# Editing a minibinder against Sterile alpha motif domain-containing protein 13

Target sequence: MRGVAEVKEPCSLPMLSVDMEHKENGSVGVKNSMENGRPPDPADWAVMDVVNYFRTAGFEEQASAFQEQEIDGKSLLLMTRNDVLTGLQLKLGPALKIYEYHVKPLQTKHLKNNSS

Starting binder: SQLEMMLAEIYALYIAIMSNPEFSESAKREAKRLYEKAKKLFRENEDDDDDESRRRRRKKINKALLRIKFALREMIVEVLRRLRRRRRRRRRQ

Predicted complex (target, then binder):
């Protein structure tokens, strides 16, 4: 099943799709272990976890914008496409890559892993 | 401008909260307070003396408006989570 929630941009809160998922209680909901030195759920990332994520991904110059705006993991999961493209004062090219290759996938990972 | 687009989005979020009965009165008061703060910050974006001072103020206002957007969105997400929990309880006893 390729149940990508088709949430259109105009009414878009990226995290709203999380509430449409209701598969639960079958997986191990335990483990407070870090994943690659970061909490496994992006929602638990501190600002510096977000900054280091983008530095490691090759966006060192742009990572400082996340630090300046104090974007922690919860904020990252609340960002729309337009927030990333225009709200961090980044050049458009890098902003598009950051959204499509990182922000959007992190939001999707959070949605799939966190029903209700 | 970027700040105008942010204010327009904040207004839309505010209206969505105020028009929906699933939000508590305290949530609606908070949304109104945040929207009024956003309007005030936007008006404080008028030019000042120093270039450096003006640029620093714009960055500060941009950050503050972004935080207001996130706060309003979080309020909406919380209500949607509550509705989902209510729907699941109806399927159980």

All structures and binding effects described here are predicted by computation, and none is measured.

## Methionine 5 to glutamine

With methionine 5 to glutamine installed, the binder is predicted to be about equivalent to the parent sequence, meaning the best design so far. Either side chain, on helix 1, only grazes target Asn82, although the pose shifts. The edit is not kept.

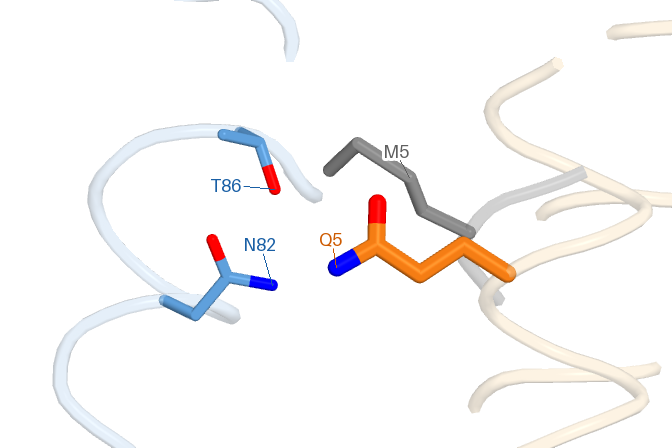
Methionine 5 to glutamine near target Asn82 and Thr86, with the old side chain gray, the new one orange and target residues blue. In every panel, a dashed line is a polar contact in that particular model; the description keeps to bonds found in a majority of the models.

## Glutamate 9 to lysine, asparagine 62 to aspartate, lysine 63 to leucine, leucine 80 to methionine

In this mutant, predicted interaction with the target is strongly disfavoured, and no reliable pose emerges. In the parent sequence, Asn62 hydrogen-bonds to target Gln69 and Lys63 forms a salt bridge with target Glu70. Removing a positive charge and adding a negative one here may outweigh any relief of repulsion between binder Glu9 and target Asp83.

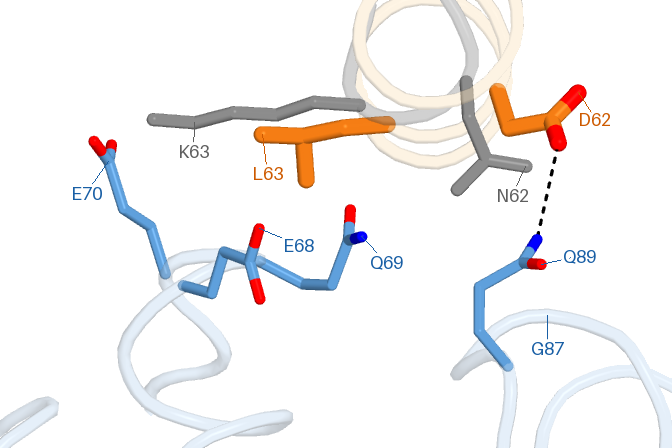
Lysine 63 to leucine and asparagine 62 to aspartate near target Gln69 and Glu70.

## Lysine 63 to arginine, arginine 67 to methionine, arginine 73 to isoleucine, glutamate 74 to arginine

Given these edits, expected binding is greatly diminished, and the binder's placement becomes uncertain. Binder Arg67 originally hydrogen-bonds to target Ser75 and the backbone of Gln69 and Glu70, while Arg73 engages target Asp83 and the Leu78 backbone. Hydrophobic replacements cannot donate those bonds, which probably contributes to the loss.

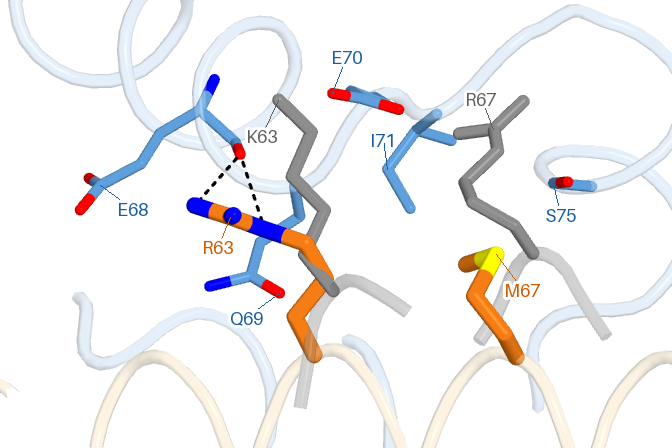
Lysine 63 to arginine and arginine 67 to methionine near target Gln69, Glu70 and Ser75.

## Lysine 63 to glutamate

Under lysine 63 to glutamate, modelled binding is far worse, with no dependable pose. The lysine, on helix 3, rests against target Gln69 and pairs with Glu70. Reversing its charge likely turns attraction into repulsion, especially with target Glu68 also nearby.

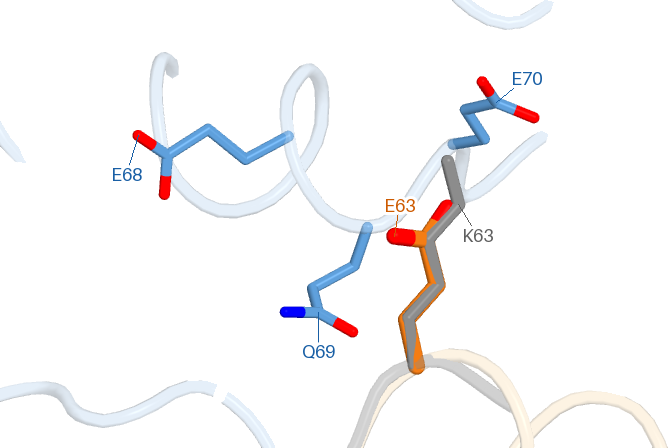
Lysine 63 to glutamate, overlaid on the parent pose, near target Glu68, Gln69 and Glu70.

## Lysine 69 to tyrosine

Against the parent sequence, the lysine 69 to tyrosine mutant loses heavily on predicted affinity and cannot be placed confidently. The lysine forms a salt bridge with target Asp83. Tyrosine is neutral and bulky, so lost charge pairing, poor fit or both may be responsible.

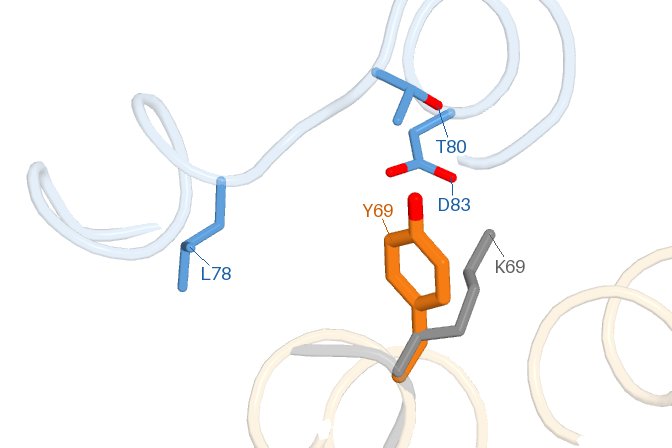
Lysine 69 to tyrosine, overlaid on the parent pose, near target Asp83.

## Arginine 73 to glutamate, valine 77 to leucine, arginine 84 to lysine, arginine 91 to lysine

With these edits installed, the binder is predicted to be far inferior, and its pose is unresolved. Three are conservative changes at positions with little or no target contact. Suspicion therefore falls on binder Glu73, which puts a negative charge where arginine pairs with target Asp83.

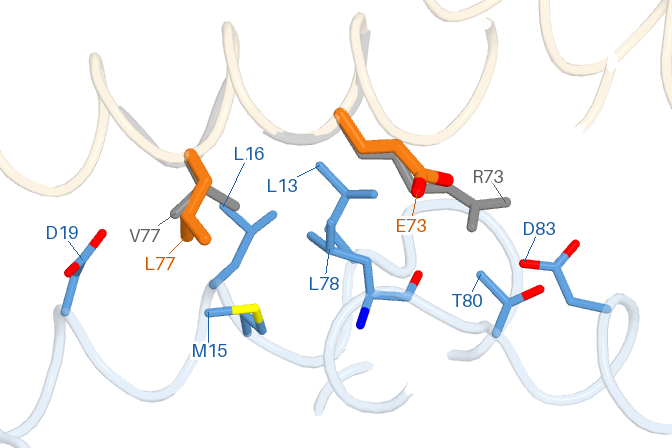
Arginine 73 to glutamate and valine 77 to leucine, overlaid on the parent pose, near target Leu78 and Asp83.

## Aspartate 51 to arginine, asparagine 62 to arginine, leucine 66 to phenylalanine, glutamate 74 to alanine

In this mutant, predicted interaction with the target is favoured. Where binder Leu66 only brushes the surface, Phe66 packs against target Gln69, Asp83, Gly87 and Leu88. Position 62 switches its hydrogen bond from target Gln69 to Gln89, while positions 51 and 74 still make little or no contact. The pose shifts, and binder Lys59 loses its salt bridge to target Glu68.

Fuller packing and a more positive charge plausibly suit this acidic site, but no single edit can take the credit. All four enter the parent sequence.

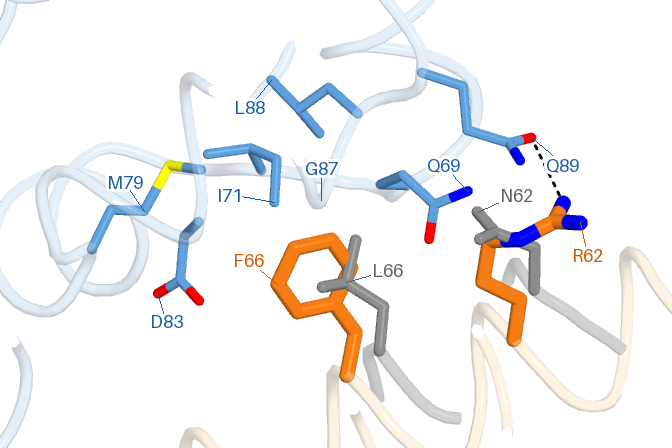
Leucine 66 to phenylalanine and asparagine 62 to arginine near target Gln69, Asp83, Gly87, Leu88 and Gln89.

## Lysine 69 to tyrosine, phenylalanine 70 to glutamine, arginine 81 to asparagine, arginine 84 to histidine

Given these edits, expected binding is sharply diminished, without a trustworthy pose. Binder Phe70 nestles against target Ile71, Ser75, Leu78 and Met79, a mostly hydrophobic patch that should suit glutamine poorly. However, Tyr69 is damaging by itself in the starting binder, so the cost of Gln70 is unknown.

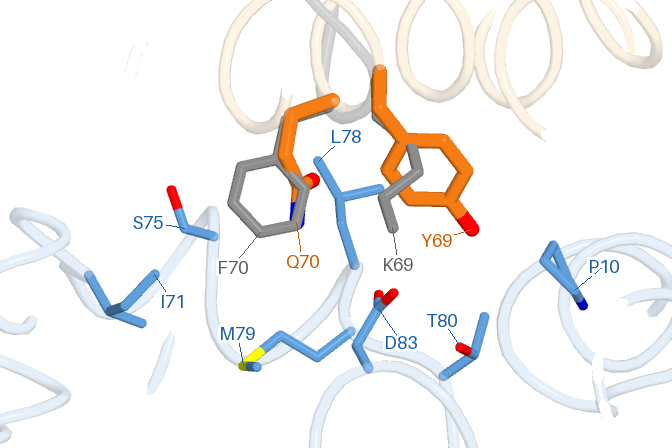
Phenylalanine 70 to glutamine and lysine 69 to tyrosine, overlaid on the parent pose, near target Ile71, Met79 and Asp83.

## Arginine 81 to tryptophan

Under arginine 81 to tryptophan, computed binding is far worse. The arginine has no lasting target contact, and the tryptophan merely skims target Leu111 in a shifted pose. These contacts do not explain so large a loss.

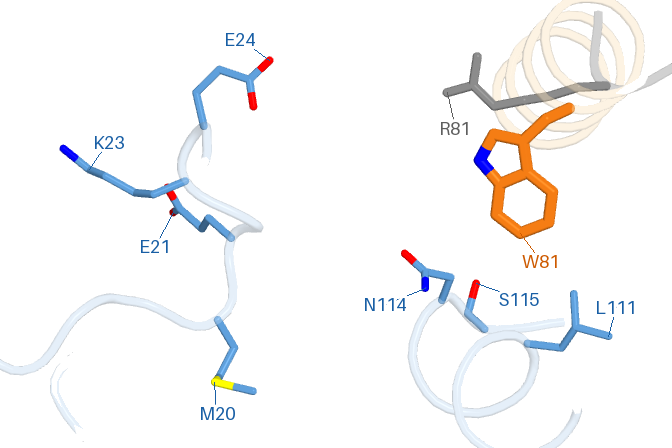
Arginine 81 to tryptophan near target Glu21, Glu24 and Leu111.

## Lysine 63 to arginine, phenylalanine 70 to tyrosine, leucine 80 to valine, arginine 84 to lysine

Against the parent sequence, this mutant loses badly on predicted affinity, and its placement is uncertain. Every edit is conservative, but positions 63 and 70 lie in the interface. Tyrosine may push a hydroxyl into the target's hydrophobic patch, or arginine may pair less well with target Glu70.

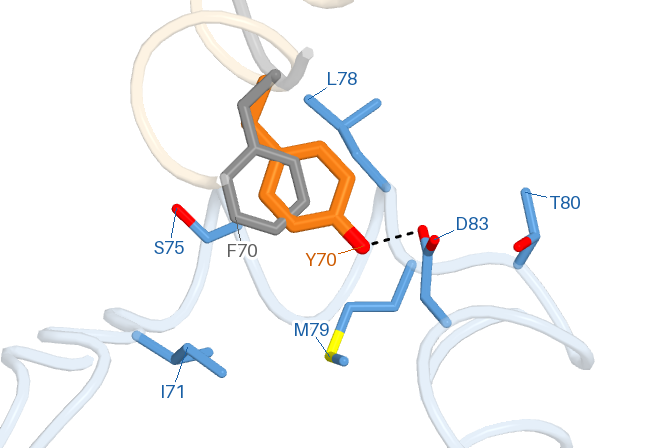
Phenylalanine 70 to tyrosine near target Ile71, Ser75, Leu78 and Met79.

## Phenylalanine 66 to leucine, lysine 69 to histidine, arginine 85 to histidine, arginine 88 to glutamine

With these edits installed, the binder is expected to prove much inferior, and no convincing pose is found. Neither arginine holds the target. The likelier causes are removing the binder's Phe66 ring and giving target Asp83 a shorter, mostly neutral histidine as its partner.

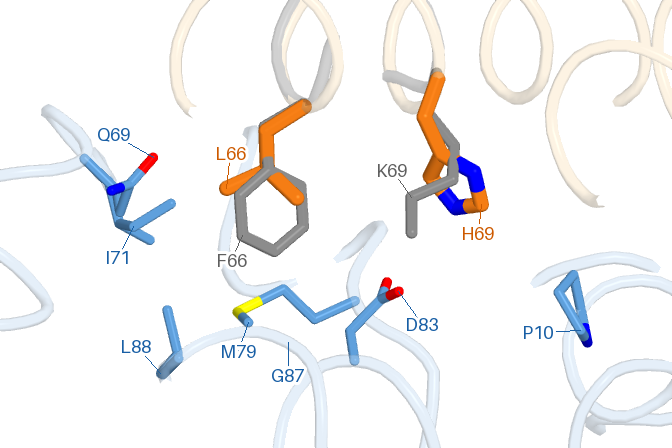
Phenylalanine 66 to leucine and lysine 69 to histidine, overlaid on the parent pose, near target Gln69, Asp83 and Leu88.

## Leucine 65 to phenylalanine

In the leucine 65 to phenylalanine mutant, predicted interaction is favoured. Neither side chain touches the target consistently, but the pose shifts and binder Lys59 regains its salt bridge with target Glu68. The benefit seems indirect, perhaps arising from how helix 3 sits. Phe65 joins the parent sequence.

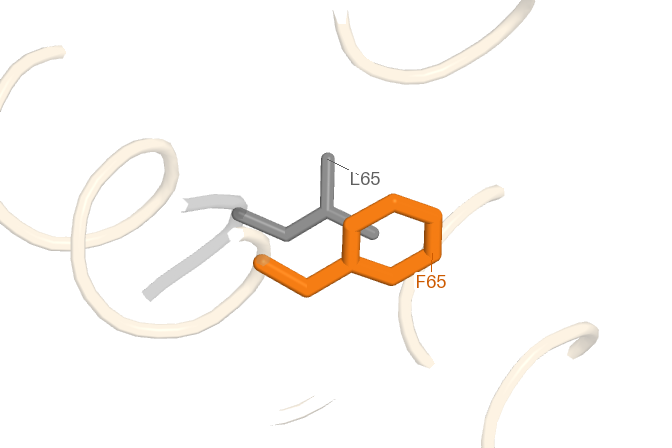
Leucine 65 to phenylalanine, with no target residue close enough to draw.

## Glutamine 2 to asparagine

Given glutamine 2 to asparagine, expected binding is essentially unaltered. Binder Gln2, on helix 1, hydrogen-bonds to target Gln89 and the Gly87 backbone, which the shorter asparagine scarcely reaches. Those bonds apparently add little, perhaps because water competes for them. The parent sequence keeps glutamine.

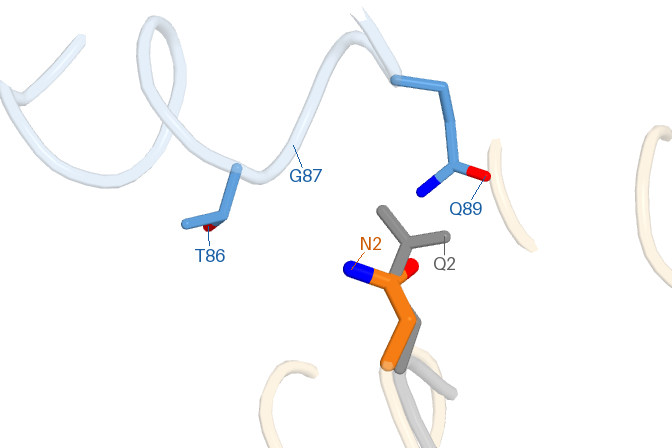
Glutamine 2 to asparagine near target Thr86, Gly87 and Gln89.

## Alanine 74 to tryptophan

Under alanine 74 to tryptophan, modelled binding is worse. Alanine hardly meets target Leu78, whereas tryptophan packs against it and Met15. The pose shifts, and binder Arg84 gains a hydrogen bond to the backbone of target Leu16. These added contacts do not explain the decline, though accommodating the large ring may compromise the fit elsewhere.

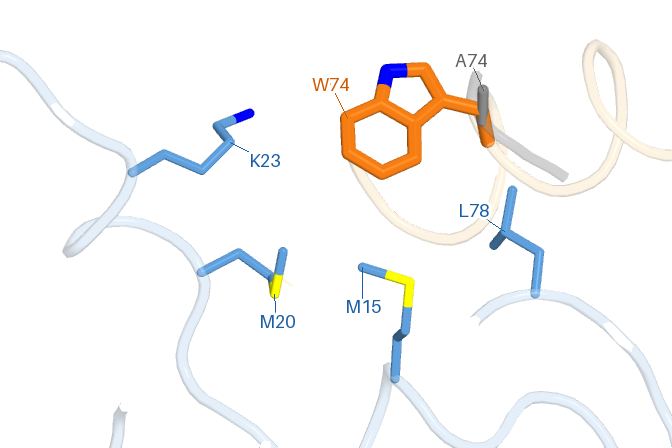
Alanine 74 to tryptophan near target Met15 and Leu78.

## Glutamine 2 to asparagine, phenylalanine 66 to threonine, lysine 69 to tyrosine, leucine 80 to tryptophan

Against the parent sequence, this mutant loses by a wide margin on computed affinity and has no reliable pose. Binder Tyr69 cannot form the salt bridge to target Asp83, which may be cause enough. Threonine is also probably too small to replace the packing of Phe66.

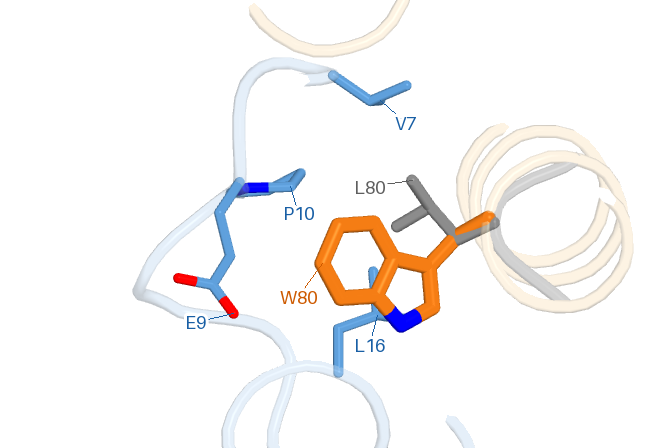
Leucine 80 to tryptophan, overlaid on the parent pose, near target Pro10 and Leu16.

## Glutamine 2 to asparagine, valine 77 to leucine, leucine 80 to glutamate, arginine 92 to histidine

With these edits installed, the binder is predicted to be roughly equivalent. Position 2 loses its hydrogen bonds, and position 77 trades packing against target Leu16 for a glancing contact with Leu78. In the shifted pose, binder Arg73 gains packing against target Thr80, possibly compensating. Positions 80 and 92 remain unengaged, and no edit is kept.

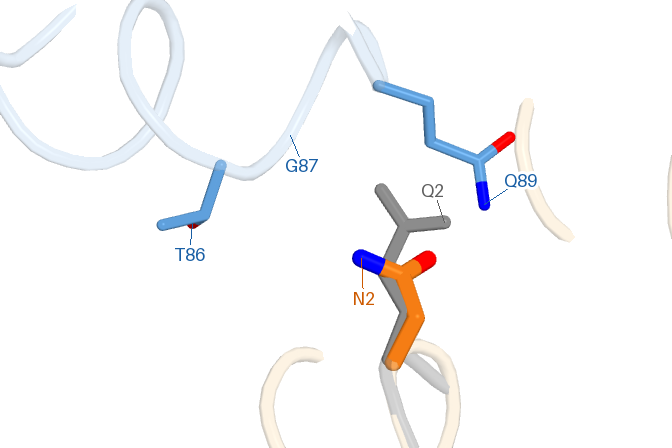
Glutamine 2 to asparagine, with the old binder overlaid on the new pose, near target Gly87 and Gln89.

## Lysine 59 to isoleucine, phenylalanine 66 to leucine, isoleucine 76 to alanine, leucine 83 to valine

In this mutant, modelled interaction is strongly disfavoured. Binder Ile59 cannot form the salt bridge to target Glu68, and Leu66 packs against target Gln69 but no longer Asp83, Gly87 or Leu88. These losses probably outweigh new packing between binder Lys63 and target Gln69. Positions 76 and 83 of the binder have little or no contact to lose.

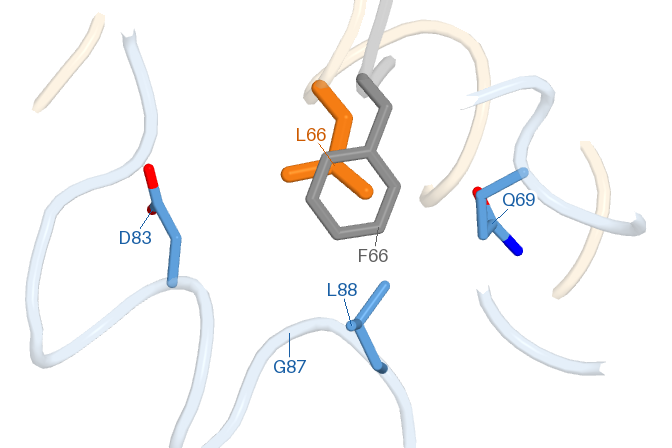
Phenylalanine 66 to leucine near target Gln69, Asp83, Gly87 and Leu88.

## Lysine 59 to arginine

Given lysine 59 to arginine, expected binding is about unchanged. Arginine keeps the charge but only grazes target Glu68, suggesting that this particular salt bridge is dispensable. The parent sequence retains lysine.

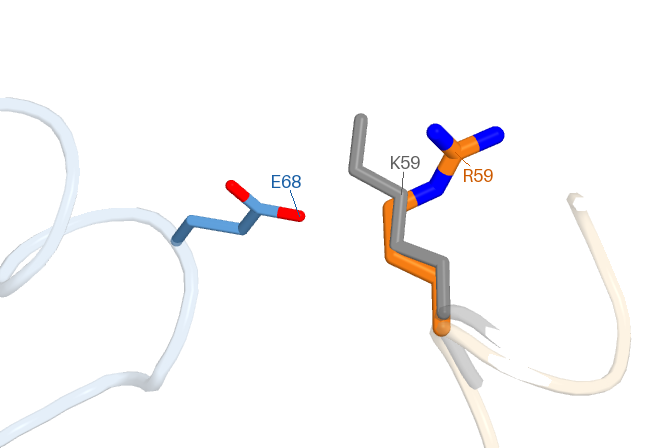
Lysine 59 to arginine near target Glu68.

## Glutamine 2 to leucine, glutamate 9 to lysine, phenylalanine 66 to lysine, arginine 73 to tryptophan

Under these edits, predicted binding is far worse, and the pose is in doubt. The binder gives up both the Phe66 ring and the Arg73 charge that pairs with target Asp83. Those losses could mask any benefit from placing Lys9 near the same aspartate.

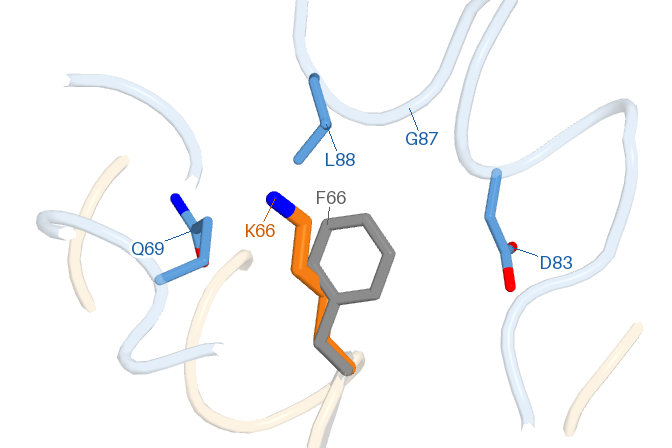
Phenylalanine 66 to lysine, overlaid on the parent pose, near target Gln69, Asp83 and Leu88.

## The final design

The best design is the leucine 65 to phenylalanine mutant, which also inherits aspartate 51 to arginine, asparagine 62 to arginine, leucine 66 to phenylalanine and glutamate 74 to alanine. It is predicted to bind far better than the starting binder, with a confidently modelled interface.

Final sequence: SQLEMMLAEIYALYIAIMSNPEFSESAKREAKRLYEKAKKLFRENEDDDDRESRRRRRKKIRKAFFRIKFALRAMIVEVLRRLRRRRRRRRRQ

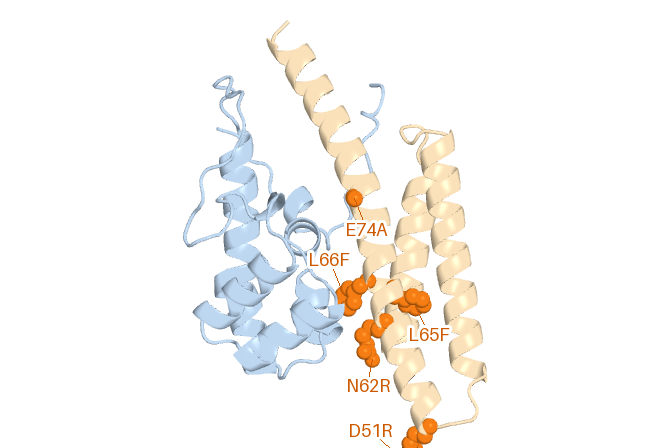
The final complex, with the target pale blue, the binder pale orange and side chains that differ from the start as orange spheres.

## What this target wants from a binder

The predictions favour a helix with an aromatic centre flanked by positive charges. On binder helix 3, Phe66 packs around target Gly87 and Leu88, while Phe70 covers target Ile71, Leu78 and Met79. Binder Lys63 pairs with target Glu70, and Lys69 and Arg73 with target Asp83. Single edits support the two lysines most directly. Binder Arg62 and Arg67 add hydrogen bonds, and Phe65 appears to help indirectly.

Binder positions 2 and 59 tolerate the conservative edits tried. The predictions argue against removing or reversing the central positive charges, against smaller or more polar replacements for Phe66 and Phe70 (tested only alongside other edits), and against tryptophan at 74 or 81, even where it adds contacts.